# Minibinder edits against a TrmH family RNA methyltransferase

The target was a TrmH family RNA methyltransferase from the Bacteria candidate phyla.

Target sequence: MKSAVLLPDIRSGWNVGSFFRTADSLGIDQIFLSGFTPKPPHKEISKTALDADIFVPWSYFNNSIECATLLKERGYSLVAMELTDDAISLEKFTFPKNACLVMGNEITGVSKEMLELCDSVVFIPMKGGKQSMNVSIAGSLGMWEMVKSVKI

Starting binder: RNLEEAFLATMLDDLKEGFEDLKELDDDDDDDDDDDEELEELFEDIADLFAAIEYVFNRDFGSDDPEIEEIFDEAAKVFKEAVKYYKKVKKRRR

Computed backbone of the complex, before any changes:
Amino acid sequence: MKSAVLLPDIRSGWNVGSFFRTADSLGIDQIFLSGFTPKPPHKEISKTALDADIFVPWSYFNNSIECATLLKERGYSLVAMELTDDAISLEKFTFPKNACLVMGNEITGVSKEMLELCDSVVFIPMKGGKQSMNVSIAGSLGMWEMVKSVKI
Amino acid sequence: RNLEEAFLATMLDDLKEGFEDLKELDDDDDDDDDDDEELEELFEDIADLFAAIEYVFNRDFGSDDPEIEEIFDEAAKVFKEAVKYYKKVKKRRR
């Protein structure tokens, strides 16, 4: 069983590096970077990844939709992290085998076109008035839940 | 090692580093007012990180692992100090 993360159009190299560090610590099999997401080597990525960008396998695709389509052809189930009307609370969601967690741009989230390709959509319930969590931190929870489901 | 324990320990380290970064940014803000936005954003990330630690801790309702409970107690202590610190920063900059 495989686990992956797709990072379309992430703005911050700091966030990308954080994704690499978390993926390494949790044993995520592959990271897919797409669109304008910065990719190694990159100063900001290096600062937060702490060499994880050397150890975690990763690939870059210029077009995010083509990347997602290819991943589905390879047997990945795409699970987007986005607050939508039909999204399932992350704690109640069971990740399928060969899952790929799809995160979105820090400001604009996961595009509508990308959401249409995704098999499931999850969100993290927030207490109080805050609407969304930092993308790399939300991704850490998504990755943790994904790996926890596969290990069982 | 327990996957949950290792994950929480990493998040605790990140929380501590975020607080140190907040203090460093506050110390370096002698140049202009745009630092207020950066300070708020950094504090929001600290708050998000603590919320994530809370999420993981609560997933294990009534955890039997004293090491996990110690990590959460330390995270709560760090976050409480960060909140107190940030409140003082906001007062000084009004």

All structures and binding effects described here were computed, not measured.

## Helix 1 and the target's R21, L26 and W144

Candidate 1 applied E4I/F7T/D48L to the starting binder, the first parent. In helix 1, E4 had rested on target W144, and F7 on target L26, S140 and W144. In helix 2, D48 had formed a salt bridge with target K130, hydrogen-bonded to the N134 backbone and touched M133 and I137. Predicted affinity decreased sharply. No reliable binding arrangement emerged, so the edits could not be assessed separately, although leucine cannot make either of the aspartate's polar bonds.

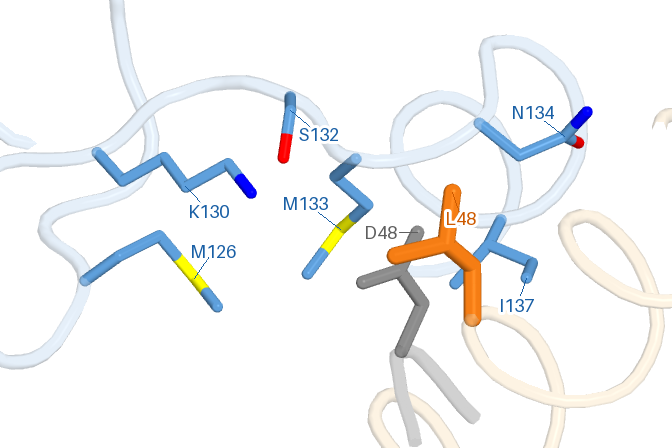
D48L is shown near target K130, M133, N134 and I137, with the old side chain gray, the new one orange and target residues blue. In every panel, a dashed line is a polar contact in that particular model; the text follows the consensus of the predictions, so the two can differ.

Candidate 2 carried F7L/T10L/D60E. Binder F7 had lain against target L26, S140 and W144, while T10 and D60 had no consistent partners. The combination was predicted to boost binding and became the parent. L7 retained only the contact with target W144, but L10 reached R21, and E60 lay against W144 and paired with K148. Glutamate's extra methylene probably supplied reach that aspartate lacked, though any of the edits could have contributed.

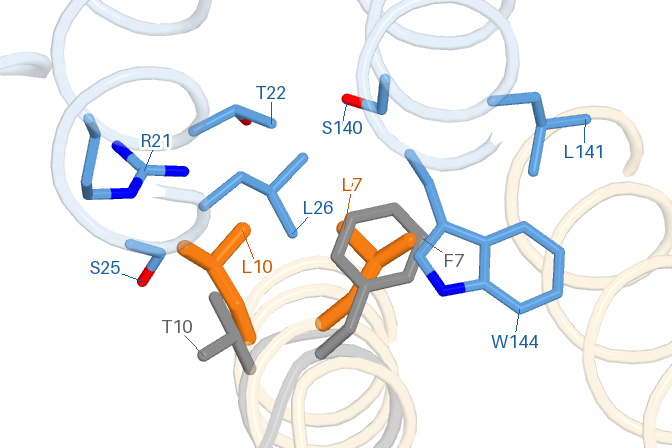
F7L and T10L are shown with target R21, L26, S140 and W144.

In candidate 3, L7V/L10Q/D45S replaced the leucines touching target W144 and R21 and the aspartate hydrogen-bonded to target N134. It ranked lower than the parent. V7 still met target W144, and Q10 kept R21 while adding hydrogen bonds to T22 and S25, but S45 merely grazed I137. The new bonds may not have repaid the loss of nonpolar surface and of the N134 bond.

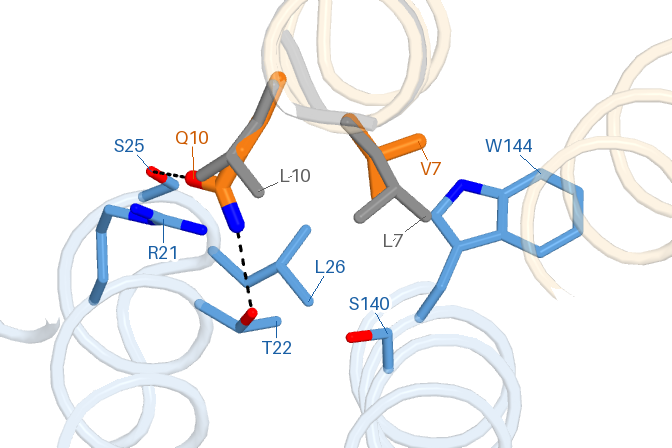
L10Q and L7V are shown with target R21, T22, S25 and W144.

## Helix 2, from the target's M133 to K148

Candidate 4 introduced R1M/L49F/A51M. Binder R1 had brushed target K151, L49 had sat against I137, and A51 had lightly touched M133. These edits were predicted to diminish binding. M1 found no lasting partner, F49 stayed on target I137, and M51 settled against M126 and M133. Binder E44 also paired with target K130, and binder D48 met I137. The interface seemed to have grown, so the contacts did not explain the decline.

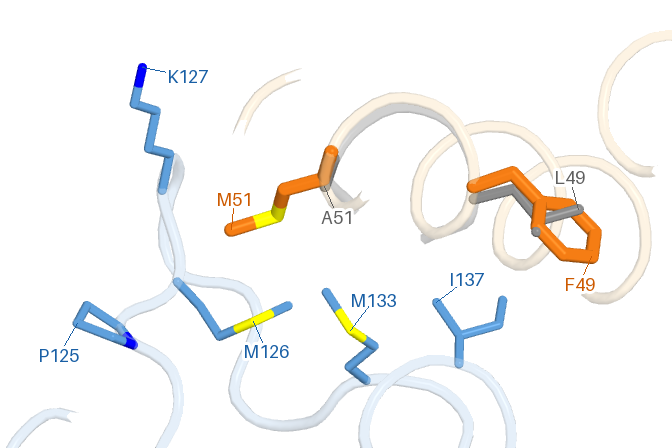
A51M and L49F are shown with target M126, M133 and I137.

Candidate 5 combined D45N/E54D/Y55L. D45 had hydrogen-bonded to target N134, and E54 had skimmed K127. Binder Y55 had nestled among target L90, E91, L141, W144 and E145, hydrogen-bonding to E145 and the E91 backbone. This candidate ranked far lower. L55 only grazed target I124 and L141, N45 lost the N134 bond, and D54 remained marginal. Binder E4 gained a hydrogen bond to target W144 as binder E60 left that ring. Losing the tyrosine's packing and polar bonds was probably the largest cost.

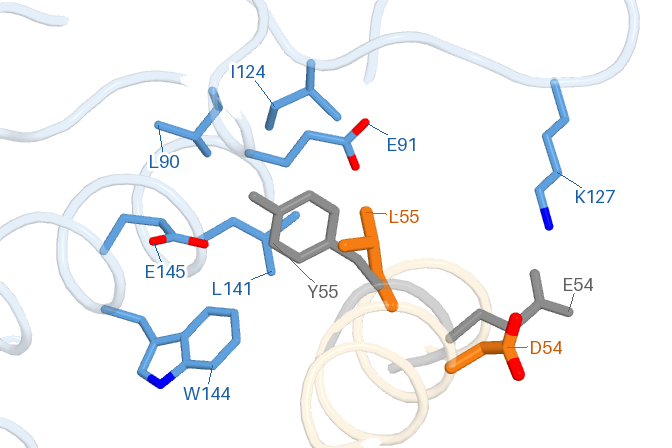
Y55L and E54D are shown with target E91, K127, L141, W144 and E145.

Candidate 6, V56T/E60M, altered two residues that lay on target W144, with E60 also bridging to K148. Predicted affinity decreased. T56 remained on the target tryptophan, whereas M60 made no persistent contact. Placing a hydroxyl against the ring and giving up the glutamate's interactions may both have mattered.

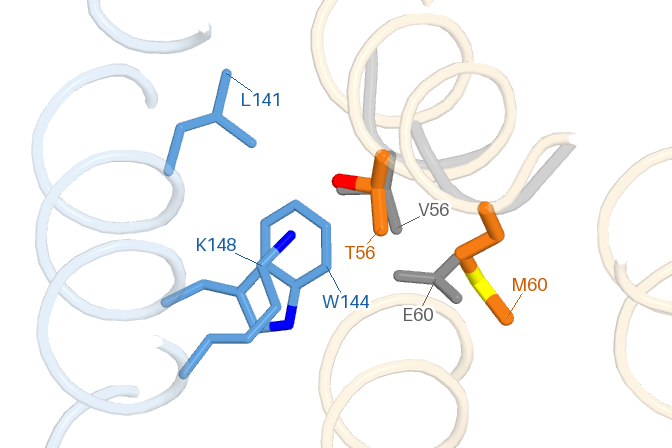
V56T and E60M are shown with target L141, W144 and K148.

Candidate 7 carried V56Y/R59H/E60I. All three original residues had touched target W144. Binder R59 had also lain against target E91 and paired with E145, close to the like-charged K148, which was binder E60's partner. The edits were predicted to diminish binding greatly, and the complex could not be modelled with confidence. Crowding by tyrosine and the removal of both salt bridges were plausible causes.

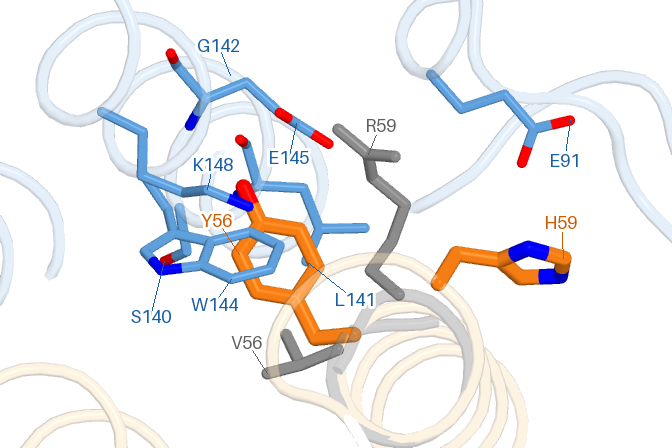
R59H and V56Y are laid onto the parent's pose beside target E91, W144, E145 and K148.

## Helix 1 and its neighbours along the target's W144 and S25

Candidate 8, E4D/L7A, shortened two helix 1 side chains that rested on target W144. It ranked lower. Both still touched the ring, and D4 added a hydrogen bond to it and a salt bridge with target K148. Binder R59 no longer sat near K148, but binder E60 lost its contact with W144. Thinner nonpolar cover over the tryptophan may have outweighed the polar gains.

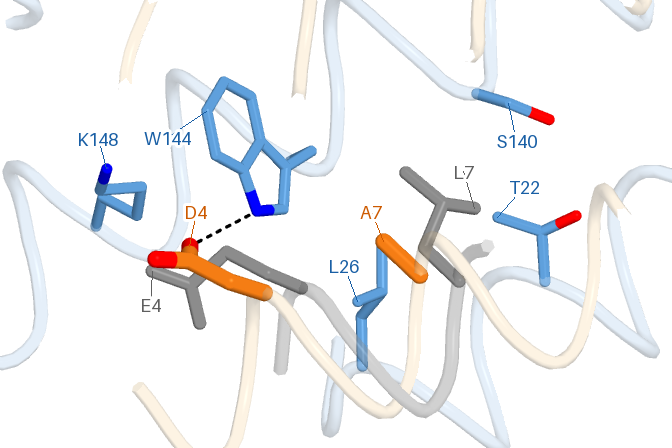
L7A and E4D are shown with target L26, S140, W144 and K148.

Candidate 9 introduced L3Q/L7G/R59E. L3 had contacted target L26 and V147, L7 had met W144, and R59 had lain on E91 and W144 while pairing with E145. A large decrease in predicted affinity followed. Q3 hydrogen-bonded to target K151 instead, G7 lost contact, and binder D48 picked up target I137. E59 stayed on target W144 and took over K148 from binder E60, but sat beside the acidic target residues E91 and E145. Charge repulsion and lost helix 1 packing probably acted together.

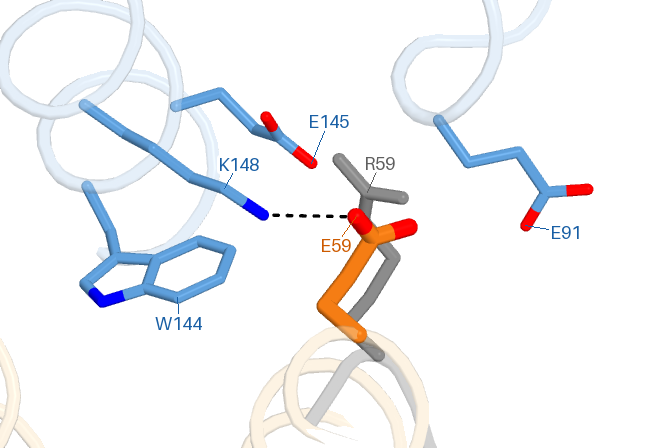
R59E is shown with target E91, W144, E145 and K148.

In candidate 10, L10M/M11L swapped two neighbours, of which L10 had touched target R21 and M11 had lacked a regular partner. Predicted affinity increased, and this candidate became the parent. M10 spread across target R21, T22 and S25, while L11 just reached S140. Methionine's flexible, nonpolar chain may have followed this surface better than branched leucine, although neither edit was tested alone.

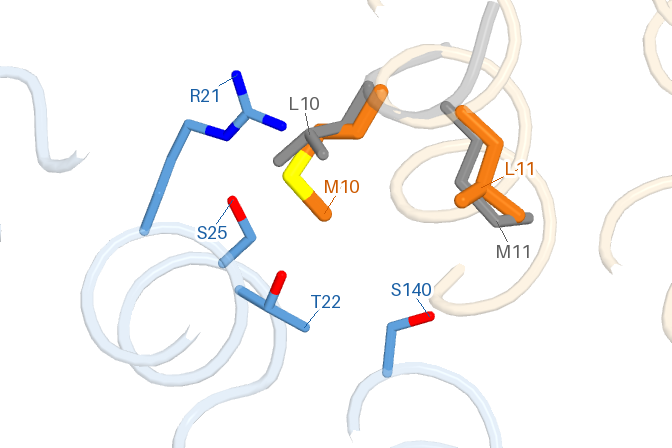
L10M and M11L are shown with target R21, T22, S25 and S140.

## The target's E91 and E145 pocket and K130 loop

Candidate 11 carried M10G/Y55F. M10 had covered target R21, T22 and S25, and Y55 had filled the pocket where it hydrogen-bonded to target E145 and the E91 backbone. The pair was predicted to diminish binding markedly. G10 lost its contacts. F55 kept most of the packing and added target I124, but made neither hydrogen bond, and binder R59 bonded to the E91 backbone instead. The missing hydroxyl and the glycine, which also tends to loosen helices, were both likely costs.

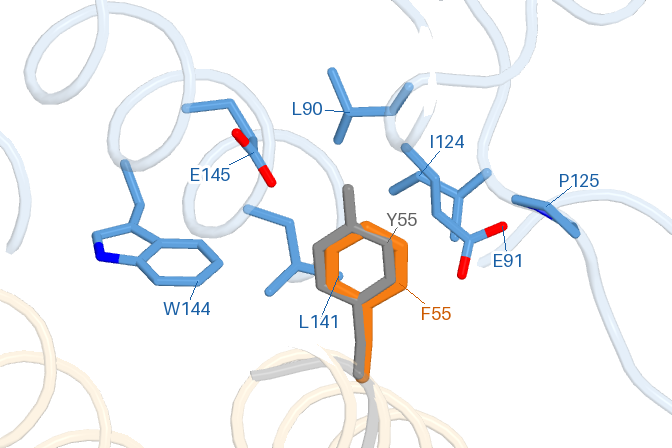
Y55F is shown with target L90, E91, I124, L141, W144 and E145.

Candidate 12 was D48I/E60D. D48 had engaged target K130, M133 and the N134 backbone, and E60 had engaged W144 and K148. It ranked well below the parent. I48 lay against target M126, M133 and I137, but the polar bonds disappeared, as did the bond from binder D45 to target N134. D60 was again disengaged, as in the starting binder. Nonpolar packing seemed a poor substitute for a carboxylate at this loop, though the shorter acid at position 60 may have shared responsibility.

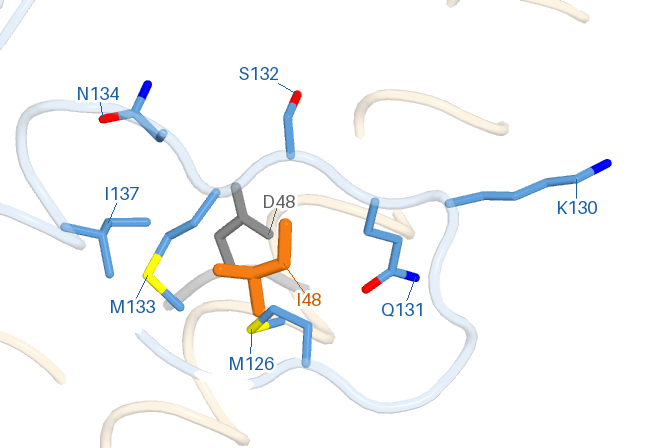
D48I is shown with target M126, K130, M133, N134 and I137.

Candidate 13 combined L7A/L49R/Y55F. L7 had touched target W144, L49 had touched I137, and Y55 had hydrogen-bonded to E91 and E145. Predicted affinity decreased steeply, and no dependable complex was obtained. Putting a charge against the target's isoleucine may have compounded the reduced packing at position 7 and the loss of the tyrosine hydroxyl.

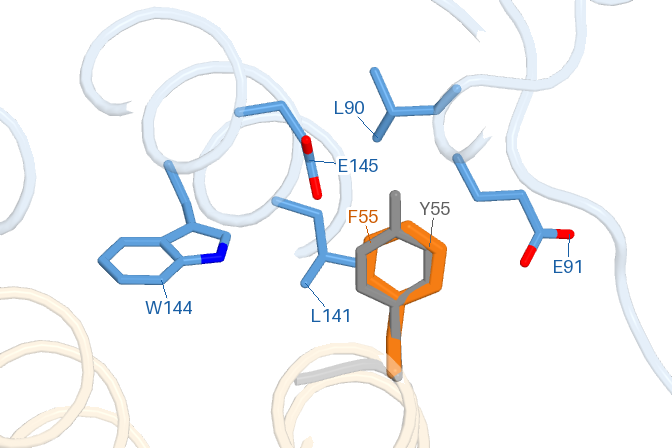
Y55F is shown with target L90, E91, L141, W144 and E145.

Candidate 14, E4G/L49I, changed residues that had rested on target W144 and I137, respectively. Predicted affinity was essentially unchanged, and the parent was retained. G4 only brushed target W144, while I49 preserved the I137 contact. Binder L7 gained target S140, while binder M10 lost target R21 and binder E60 lost its salt bridge with target K148. These contacts and the E4 side chain thus appeared dispensable in this setting, unless gains masked the losses.

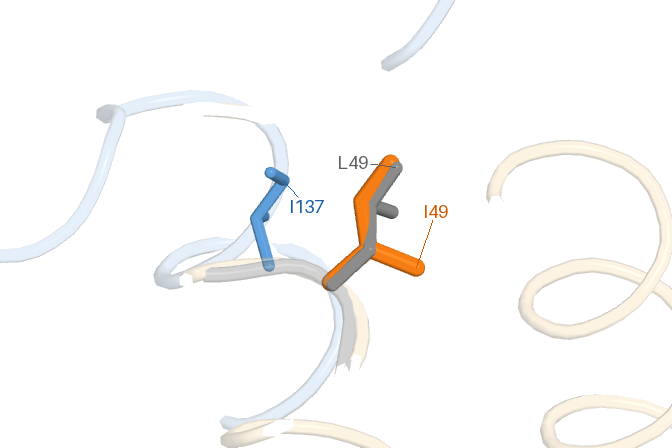
L49I is shown with target I137.

Candidate 15 introduced D48W/R59Y. D48 had bonded to target K130 and the N134 backbone beside M133, and R59 had paired with E145 while lying on E91 and W144. It ranked much lower, with no credible placement on the target. Bulky, neutral rings probably could not replace these complementary charges at separate points along helix 2.

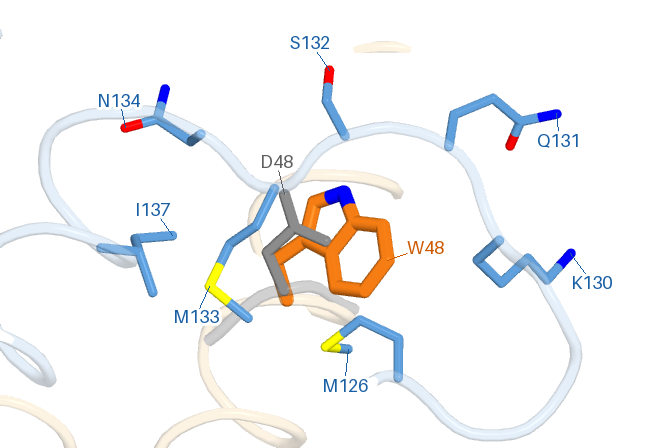
D48W is shown with target K130, M133, N134 and I137.

## What the predictions favored at this interface

Candidate 10 was the best design overall, ranking higher than the starting binder and differing from it by F7L/T10M/M11L/D60E.

Final binder: RNLEEALLAMLLDDLKEGFEDLKELDDDDDDDDDDDEELEELFEDIADLFAAIEYVFNREFGSDDPEIEEIFDEAAKVFKEAVKYYKKVKKRRR

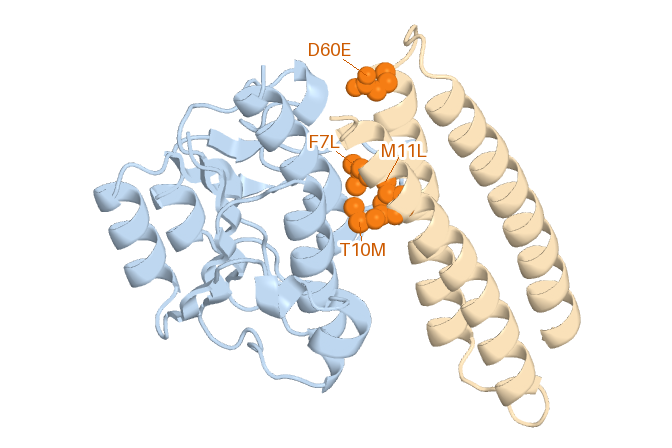
The final complex is shown with the target pale blue, the binder pale orange and side chains that differ from the start as orange spheres.

Because edits always came in groups, preferences at single positions remained inferences. On helix 2, the predictions favored Y55, with its ring in the target pocket lined by L90, L141 and W144 and hydrogen bonds to E91 and E145. They also favored binder D48 and D45 at the target's K130 and N134 loop, a positive R59 opposite target E145, and E60, long enough to reach target W144 and K148. Aliphatic side chains suited the surface between them: leucine or isoleucine at binder position 49 on target I137, A52 on target L141 and V56 on target W144.

On helix 1, the predictions favored nonpolar residues: L3 on target L26 and V147, L7 on target W144, and M10 across target R21, T22 and S25. The salt bridge between binder D14 and target R21 was retained but never tested.

The changes to avoid, by these predictions, were replacing binder Y55, D48 or R59, shrinking position 7 below leucine, and placing glycine at position 10, each of which appeared only in lower-ranking candidates. Extra hydrogen bonds or bulk did not reliably boost predicted binding when existing contacts were traded for them.